Residue changes in a helical minibinder against an anti-sigma factor antagonist

The target was a bacterial anti-sigma factor antagonist, a class of protein that frees sigma factors by engaging the anti-sigma factors that hold them. The sequence used may represent one domain of it.

Target sequence: MQTLKIMQSMDRDDDTIRILACEGYMNFETYDYAMDIVNRLIQHGINRIVFDLSEVEYISSSGWAVFLGPSNTARSFGGDVKIAAMKDQVKFVFEALELNNVIESYDTVEKAVAAFKKKGN

The binder was a helical minibinder of 91 residues.

Starting design: SVFEELRRSPFTEDERRAMMFIVDVILRGPGSPEAERLVREFLRENGVELDEGLLRTALQLAKDDPIAFVRVMRKAFRERRRERRRRRRRR

The two are predicted to dock like this:
């Protein structure tokens, strides 16, 4: 059974940065759940978001949409949606689909957070 | 389309034909053990190494989006060809 769990936290030093720790699968069955969460955050003025993908096993072609639409919206408010800590097989697909040109990705959550602090506090 | 993705320059005629057959098997029976066996044999015959996690991911993608499957296989074959060219230059 393919599921997705998302746990929210704030960055320890900067509570304007939201961290979404994800576990499981991002596919056509689960992407609405993730999309709803990220869009609600942006609607409420939280536009600096890091997805921690360290426990995500698989992202389908449709699952990548979770990051694409919301990143454009967040960018329009001066923020972004960044991804971090992809497992090797997920990263291989990310690169094969050339998504590294449109979604900012980082090896660790800490690096993604640091990127927000450099660009816009 | 899958057909157009396979015409990209990294594949030989034999590689294209084998992948078309694999995709056809997948589309008739998603998740087929036959499709997995064919992919493993294809990789082995061509000296392409994919770890088990990546292979499982590729087979899942083939069920969801055959074009994504082809792009993953294309990346794997490009990396194999770069490794073989490096070895020949060093030897």
């Amino acid at each position: 059974m393919q599921t997705l769990k998302i746990m929210q936290s704030m960055d320890r030093d900067d509570d304007t940065i939201r961290i979404l720790a994800c576990e499981g699968y991002m596919n056509f069955e689960t992407y609405d759940y993730a999309m709803d969460i990220v869009n609600r955050l942006i609607q409420h003025g939280i536009n600096r978001i890091v997805f921690d993908l360290s426990e995500v096993e698989y992202i389908s072609s449709s699952g990548w949409a979770v990051f694409l639409g919301p990143s454009n919206t967040a960018r329009s408010f001066g923020g972004d949606v960044k991804i971090a800590a992809m497992k090797d097989q997920v990263k291989f697909v990310f690169e094969a689909l050339e998504l590294n040109n449109v979604i900012e990705s980082y090896d660790t959550v800490e690096k993604a957070v640091a990127a927000f602090k450099k660009k816009g506090n | 389309s899958v057909f157009e993705e396979l015409r990209r320059s990294p594949f030989t005629e034999d590689e294209r034909r084998a992948m078309m057959f694999i995709v056809d098997v997948i589309l008739r029976g998603p998740g087929s053990p036959e499709a997995e066996r064919l992919v493993r044999e294809f990789l082995r015959e061509n000296g392409v190494e994919l770890d088990e996690g990546l292979l499982r991911t590729a087979l899942q993608l083939a069920k969801d989006d055959p074009i994504a499957f082809v792009r993953v296989m294309r990346k794997a074959f490009r990396e194999r060809r770069r490794e073989r060219r490096r070895r020949r230059r060093r030897r």

All structures here were computed, as was the direction of each binding change, and no measurement has confirmed either. In the modelled complex the binder used its fourth and fifth helices and the loop between them. They faced two target helices, one carrying Ser61 and Trp64 and the other running from Gln89 to Leu97, together with the target loop around Tyr58. On helix 4, the binder's Leu54 lay against the target's Gln89 and Phe92, Thr57 against Tyr58 and Gln89, and Leu61 against Tyr58 and Val93. Gln60 also packed on Tyr58, and Asp64 hydrogen-bonded to it. In the loop, Asp65 hydrogen-bonded to the target's Ser61. On helix 5, Arg71 met Leu97, Val72 met Phe92 and Val93, and Lys75 reached Phe92 and Ala96 while forming a salt bridge with Glu95. Each variant below was built on the current lead, which at the outset was this design.

1. The first variant was D24A/L54E. Asp24, on binder helix 2, had no steady contact with the target, whereas Leu54 on helix 4 packed against the target's Gln89 and Phe92. Versus the current lead, D24A/L54E was predicted to bind far worse, and the lead was retained. The model gave no reliable placement for either new side chain, so no contacts can be read from it. An acidic group in place of a greasy one beside Phe92 is a plausible cause, but the pair alone could not separate the two changes.

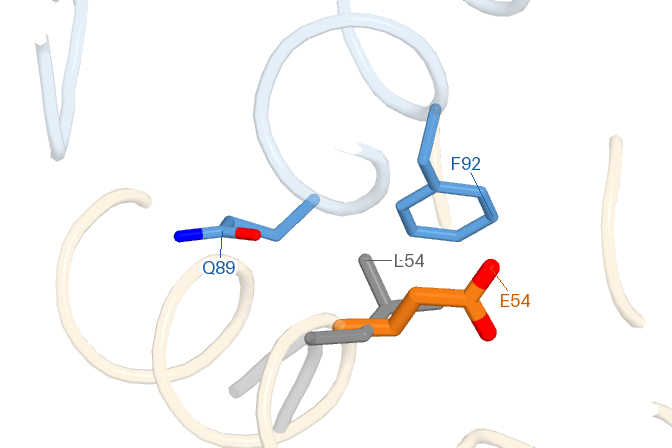
Close-up of L54E, with the old side chain in gray, the new one in orange and the target's Gln89 and Phe92 in blue. In every panel, a dashed line is a polar contact in that particular model; the text follows the consensus of the predictions, so the two can differ.

2. The next variant, L54E, made the helix 4 change by itself, again replacing the leucine that packed on the target's Gln89 and Phe92. The variant gave a large predicted loss of affinity, and the lead stood. Glu54 still lay against Phe92 but no longer against Gln89. Nearby, the binder's Leu61 lost its packing on Tyr58, and Val72 exchanged Val93 for Ala96. The likely reason is that a charged carboxylate is poorly suited to the aromatic surface of Phe92. This result shows that L54E was damaging without any help from D24A.

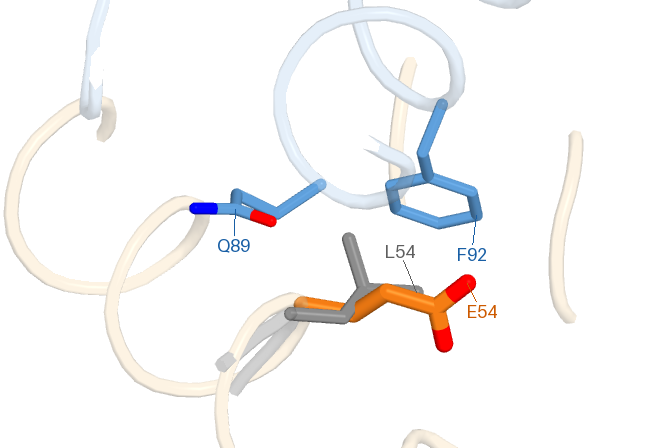
Close-up of L54E, made alone, with the target's Gln89 and Phe92.

3. L61K/K75F altered both binding helices. Leu61 had packed on the target's Tyr58 and Val93; Lys75 had packed on Phe92, Glu95 and Ala96 and held the salt bridge with Glu95. In terms of binding, L61K/K75F was predicted to be a large step backward from the current lead, which was kept. Neither new residue could be placed dependably. The pair put a charge where a nonpolar side chain had been and removed the partner of Glu95, and either could have contributed; the variant does not say which mattered more.

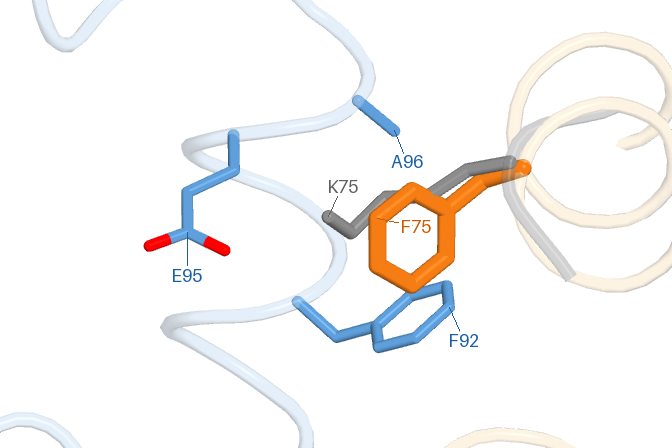
Close-up of K75F, with the variant laid onto the earlier design's pose and the target's Phe92, Glu95 and Ala96 drawn.

4. K75R tested the same helix 5 position more gently, exchanging one positive side chain for another. The lysine packed on the target's Phe92, Glu95 and Ala96 and paired with Glu95. It would seem from the prediction that K75R leaves affinity for the target lower, so Lys75 stayed. Arg75 kept every one of those contacts, including the salt bridge. The contacts therefore do not explain the loss; the bulkier arginine head may simply fit less comfortably there.

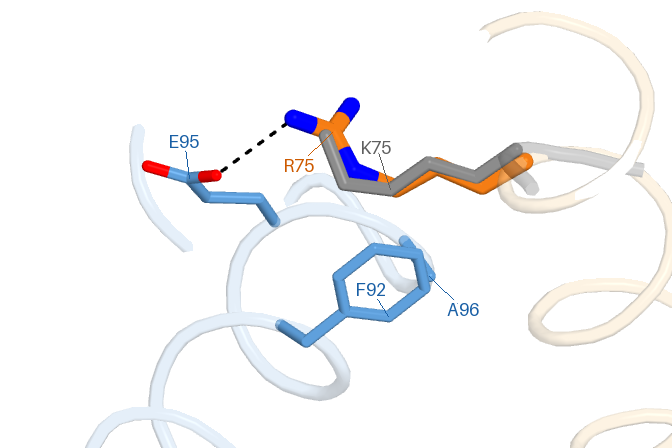
Close-up of K75R, with the target's Phe92, Glu95 and Ala96.

5. G53A added a single methyl group to helix 4, next to Leu54. Gly53 had made only marginal contact with the target's Gln89. For the G53A variant, binding was expected to be stronger than the current lead's, and G53A became the new lead. Ala53 packed properly against Gln89. The small gain in contact surface is a reasonable explanation, since it came without displacing any neighbor.

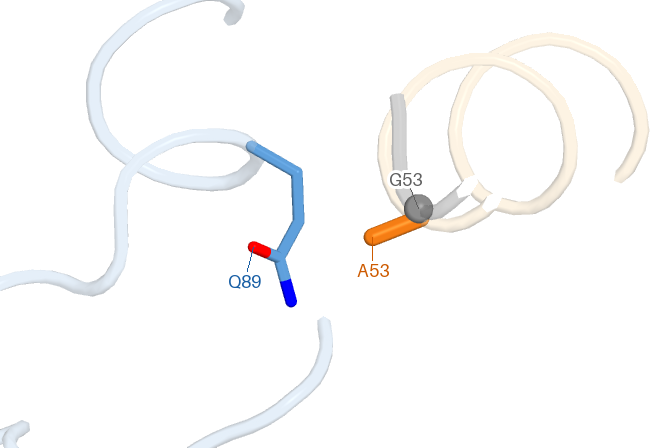
Close-up of G53A, with the target's Gln89.

6. Q60R/R90G combined a contact position with a remote one. Gln60, on helix 4, packed on the target's Tyr58; Arg90, near the end of helix 5, had no steady target contact. Consider Q60R/R90G, which was predicted to leave binding about where it was; the G53A design remained the lead. Arg60 still packed on Tyr58, and Gly90 touched nothing. Both glutamine and arginine are long and polar, which may be why the exchange at position 60 made so little difference.

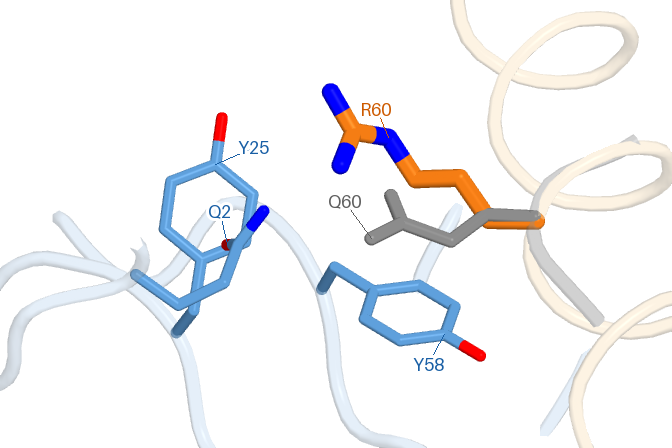
Close-up of Q60R, with the target's Gln2, Tyr25 and Tyr58.

7. R71I replaced a charged residue at the start of the helix 5 contact surface. Arg71 packed on the target's Leu97. Versus the current lead, R71I was predicted to bind about equally well, and Arg71 was kept. Ile71 packed on both Ala96 and Leu97. Its nonpolar side chain suits these two residues, but the added contact brought no predicted advantage, perhaps because the aliphatic part of arginine already served.

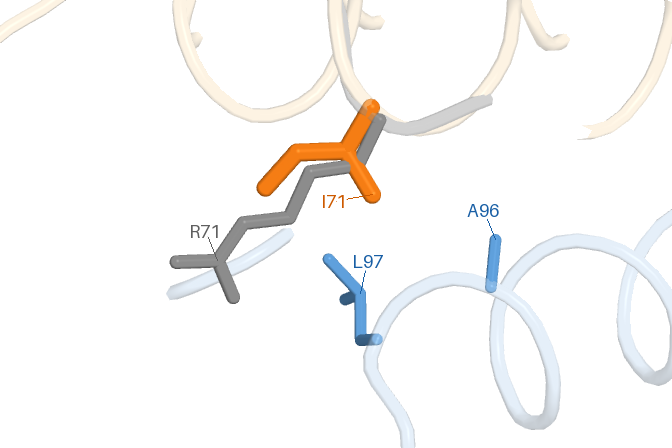
Close-up of R71I, with the target's Ala96 and Leu97.

8. D65T changed the loop between the two binding helices. Asp65 both hydrogen-bonded to the target's Ser61 and packed against it. The D65T variant gave a predicted loss of affinity, and the aspartate was retained. Thr65 preserved the hydrogen bond but not the packing. The loss may reflect that missing contact, the missing negative charge, or both.

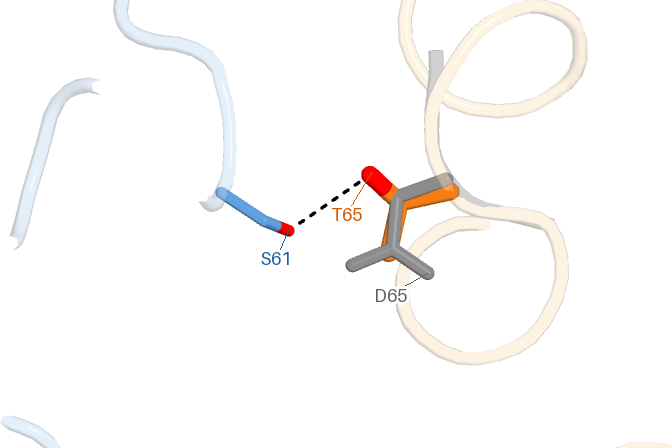
Close-up of D65T, with the target's Ser61.

9. A53T returned to the position altered in the lead, where Ala53 packed on the target's Gln89. In terms of binding, A53T was predicted to be neither a gain nor a loss relative to the current lead, so alanine stayed. Thr53 also packed on Gln89, and the binder's Lys75 gained packing on Glu95. The larger, partly polar side chain was evidently tolerated in the model, but it seems to have offered Gln89 little that alanine did not.

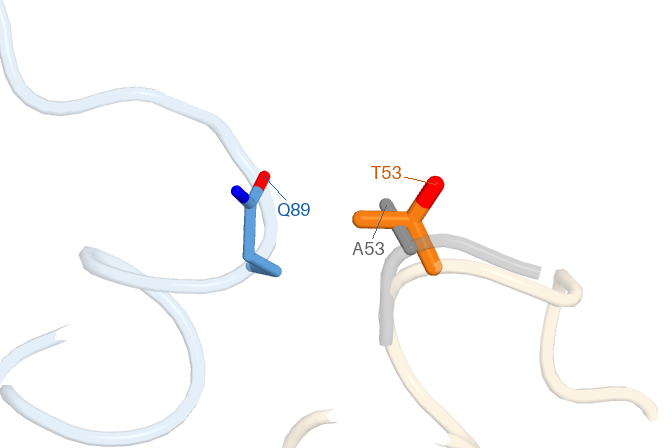
Close-up of A53T, with the target's Gln89.

10. A18G/E79D paired a change on helix 2 with one on helix 5. Ala18 had no steady target contact, while Glu79 packed on the target's Phe92. It would seem from the prediction that A18G/E79D leaves affinity higher, and both changes were carried into the new lead. Gly18 still touched nothing; Asp79 barely reached Phe92, and Lys75 gained packing on Glu95. Drawing a carboxylate back from an aromatic ring could plausibly help, but the two changes were never separated.

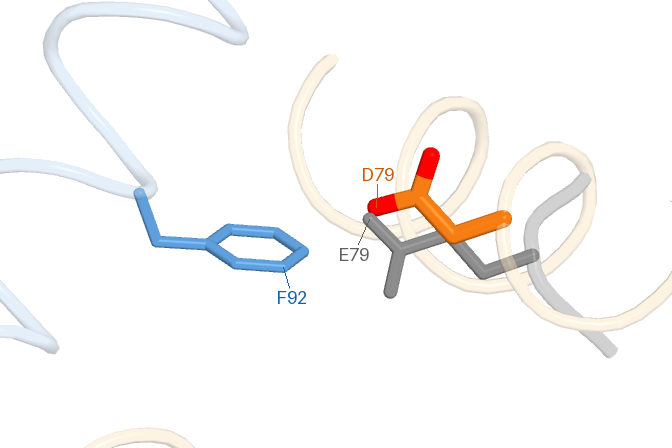
Close-up of E79D, with the target's Phe92.

11. L61Y/R89G placed an aromatic residue at the centre of helix 4. Leu61 packed on the target's Tyr58 and Val93; Arg89, far along helix 5, had no steady contact. For the L61Y/R89G variant, binding was expected to be on par with the current lead's, which was left unchanged. Tyr61 kept both contacts, added packing on Ser60, and hydrogen-bonded to the backbone of Ile59 and Ser61 and to Trp64. In exchange, the binder's Asp65 lost packing on Ser61 and Val72 lost Val93. Those losses may have offset the new polar contacts.

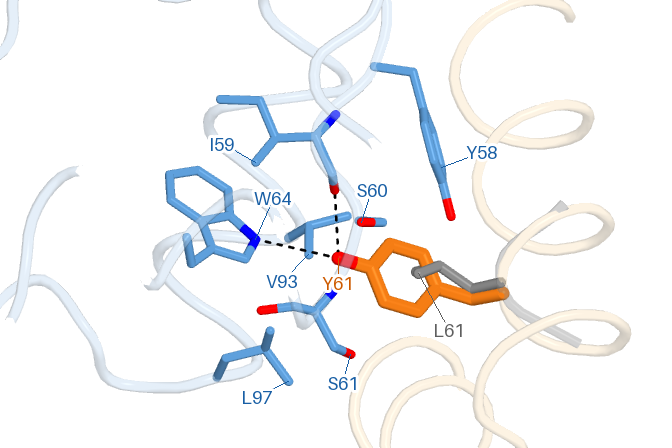
Close-up of L61Y, with the target's Tyr58, Ile59, Ser60, Ser61, Trp64, Val93 and Leu97.

12. D14G/Q60R joined a helix 2 residue without steady target contact to Gln60, which packed on the target's Tyr58. Consider D14G/Q60R, which was predicted to leave binding much as it was; neither change was adopted. Arg60 packed on Tyr25 as well as Tyr58, while Gly14 made no contact. The longer arginine could reach a second aromatic residue, but that extra contact did not register as a predicted gain.

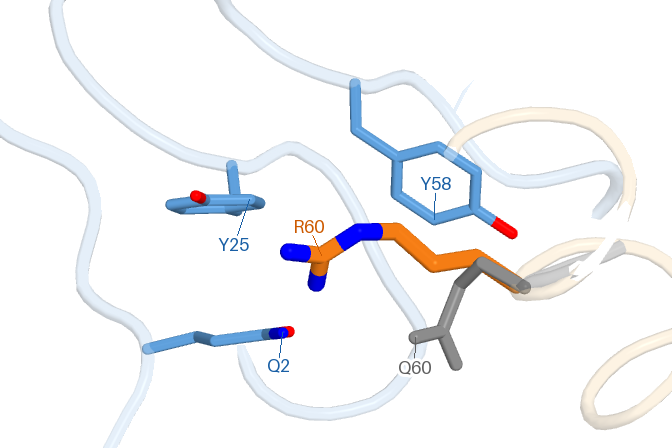
Close-up of Q60R, from the variant with D14G, with the target's Gln2, Tyr25 and Tyr58.

13. A58I/L61Y brought Tyr61 back with a different partner. Ala58, on helix 4, had no steady target contact; Leu61 again packed on the target's Tyr58 and Val93. Versus the current lead, A58I/L61Y was predicted to bind better, and the pair entered the new lead. Tyr61 recovered the packing on Tyr58, Ser60 and Val93 and the hydrogen bonds to Trp64 and the backbone of Ile59 and Ser61. Ile58 touched no target residue, and Val72 gained Ala96. Tyrosine's mix of ring and hydroxyl suits this site, but L61Y with R89G had shown no gain, so the benefit cannot be assigned to Tyr61 alone.

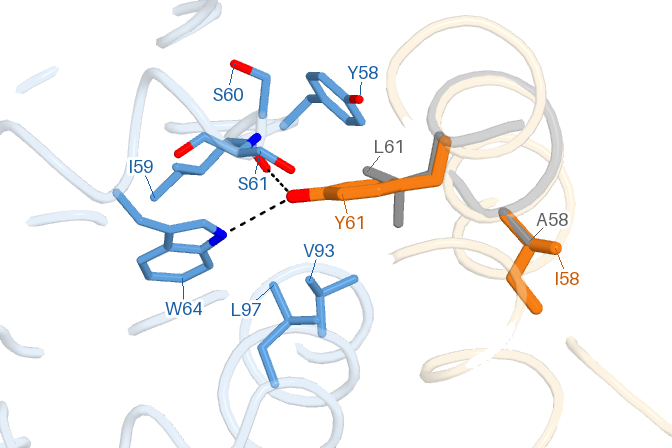
Close-up of L61Y and A58I, with the target's Tyr58, Ile59, Ser60, Ser61, Trp64, Val93 and Leu97.

14. D14G/P30S changed two residues away from the interface, one on helix 2 and one in a loop. Neither Asp14 nor Pro30 had a steady target contact. The variant gave predicted parity in affinity, and the lead was unchanged. Gly14 and Ser30 also made no contact, which is consistent with the flat result.

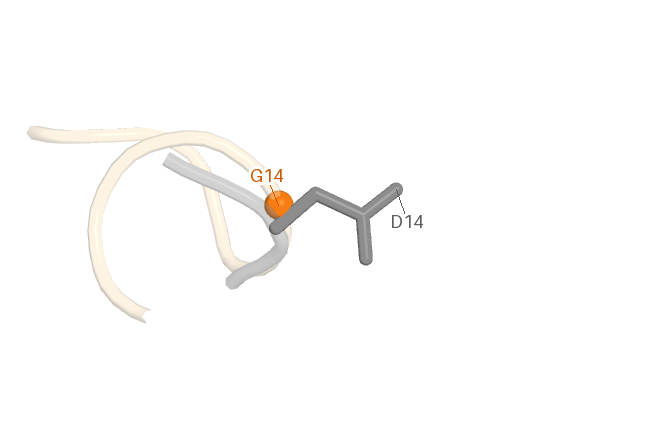
Close-up of D14G, where no target residue is close enough to be drawn.

15. D65N/R71Y altered the loop and helix 5 together. Asp65 hydrogen-bonded to the target's Ser61, and Arg71 packed on Leu97. In terms of binding, D65N/R71Y was predicted to be a step backward from the current lead, so both original residues stayed. Asn65 kept the hydrogen bond and packed on Ser61, Tyr71 kept Leu97, and Tyr61 gained packing on Ser61. The listed contacts do not account for the loss. Removal of the negative charge at position 65 is one possibility, shared with D65T, but R71Y may also have contributed.

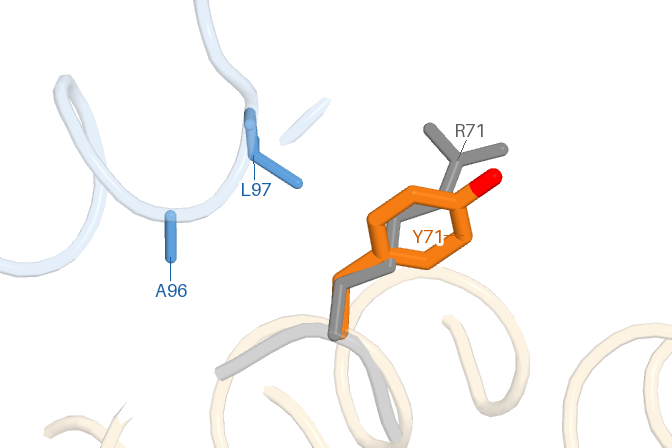
Close-up of R71Y, with the target's Ala96 and Leu97.

16. Q60R/F77L tested Gln60, still packed on the target's Tyr58, alongside Phe77, a helix 5 residue with no steady target contact. It would seem from the prediction that Q60R/F77L leaves affinity where it was, and the lead was kept. Arg60 packed on Tyr58 and Leu77 touched nothing. The binder's Thr57 lost Gln89, and Asp64 lost its hydrogen bond to Tyr58. Why these losses carried no predicted penalty is not clear from the contacts.

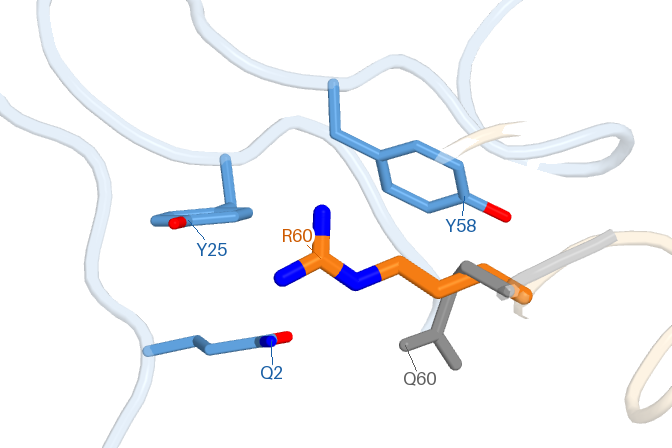
Close-up of Q60R, from the variant with F77L, with the target's Gln2, Tyr25 and Tyr58.

17. T12L/Q60R combined a loop residue lacking steady target contact with the same exchange at Gln60, which packed on the target's Tyr58. For the T12L/Q60R variant, binding was expected to be weaker than the current lead's, and neither change was accepted. Arg60 packed on both Tyr25 and Tyr58, as it had beside D14G, and Leu12 made no contact. Since Q60R had been neutral in other company, T12L is the likelier source of the loss, though it was not tested alone and the contacts show no mechanism.

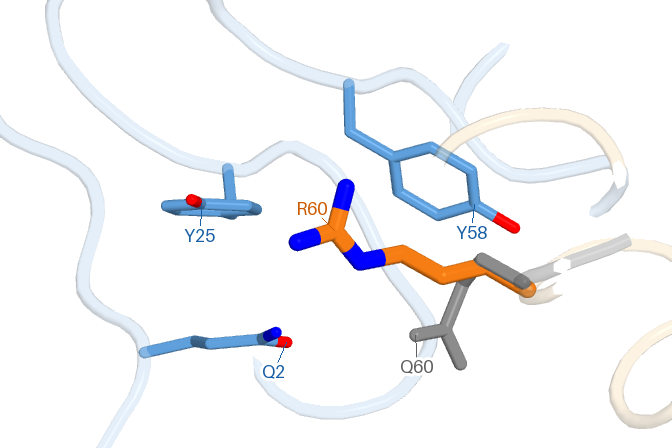
Close-up of Q60R, from the variant with T12L, with the target's Gln2, Tyr25 and Tyr58.

The overall best was therefore the design carrying G53A, A18G/E79D and A58I/L61Y, with a large predicted improvement in binding over the starting design.

Final design: SVFEELRRSPFTEDERRGMMFIVDVILRGPGSPEAERLVREFLRENGVELDEALLRTILQYAKDDPIAFVRVMRKAFRDRRRERRRRRRRR

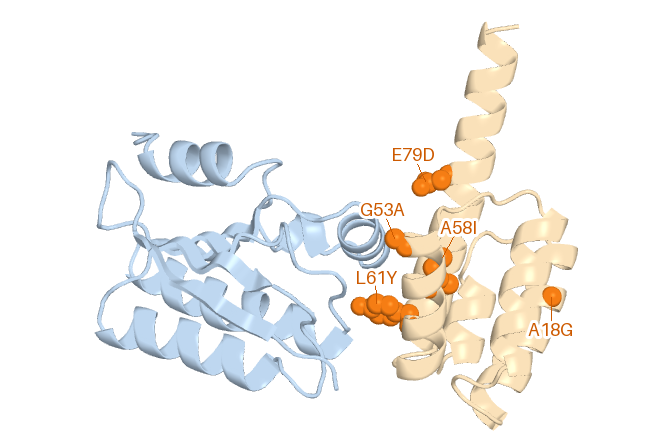
The whole final complex, with the target in pale blue, the binder in pale orange, and the side chains that differ from the start as orange spheres.

Taken together, the predictions favor a binder that covers the target's Phe92 with nonpolar side chains and meets the polar features around it with well-placed partners. Position 54 calls for a greasy residue such as leucine; glutamate there was strongly disfavored, even alone. Position 53 favors a small side chain against Gln89: alanine improved on glycine, and threonine added nothing further. Position 61 accepts leucine or tyrosine, the latter combining aromatic packing on Tyr58 and Val93 with hydrogen bonds around Ser61 and Trp64, although its gain appeared only together with A58I. Lysine at 61 is best avoided, with the reservation that it was tried only beside K75F.

On helix 5, lysine is favored at position 75 opposite Glu95, and even arginine, with the same charge and contacts, was predicted to be worse. Aspartate at position 65 is the safest choice facing Ser61, since both replacements accompanied losses, one of them alongside R71Y. Position 71 needs mainly something that packs on Leu97, and isoleucine matched arginine there. Position 60 tolerates glutamine or arginine against Tyr58, with no predicted reward for also reaching Tyr25. At position 79 the shorter aspartate may be preferable to glutamate near Phe92, but that rests on a paired change. Finally, residues outside the interface should not be assumed harmless: most such changes came with little predicted effect, yet the variant containing T12L was weaker for reasons the contacts do not reveal.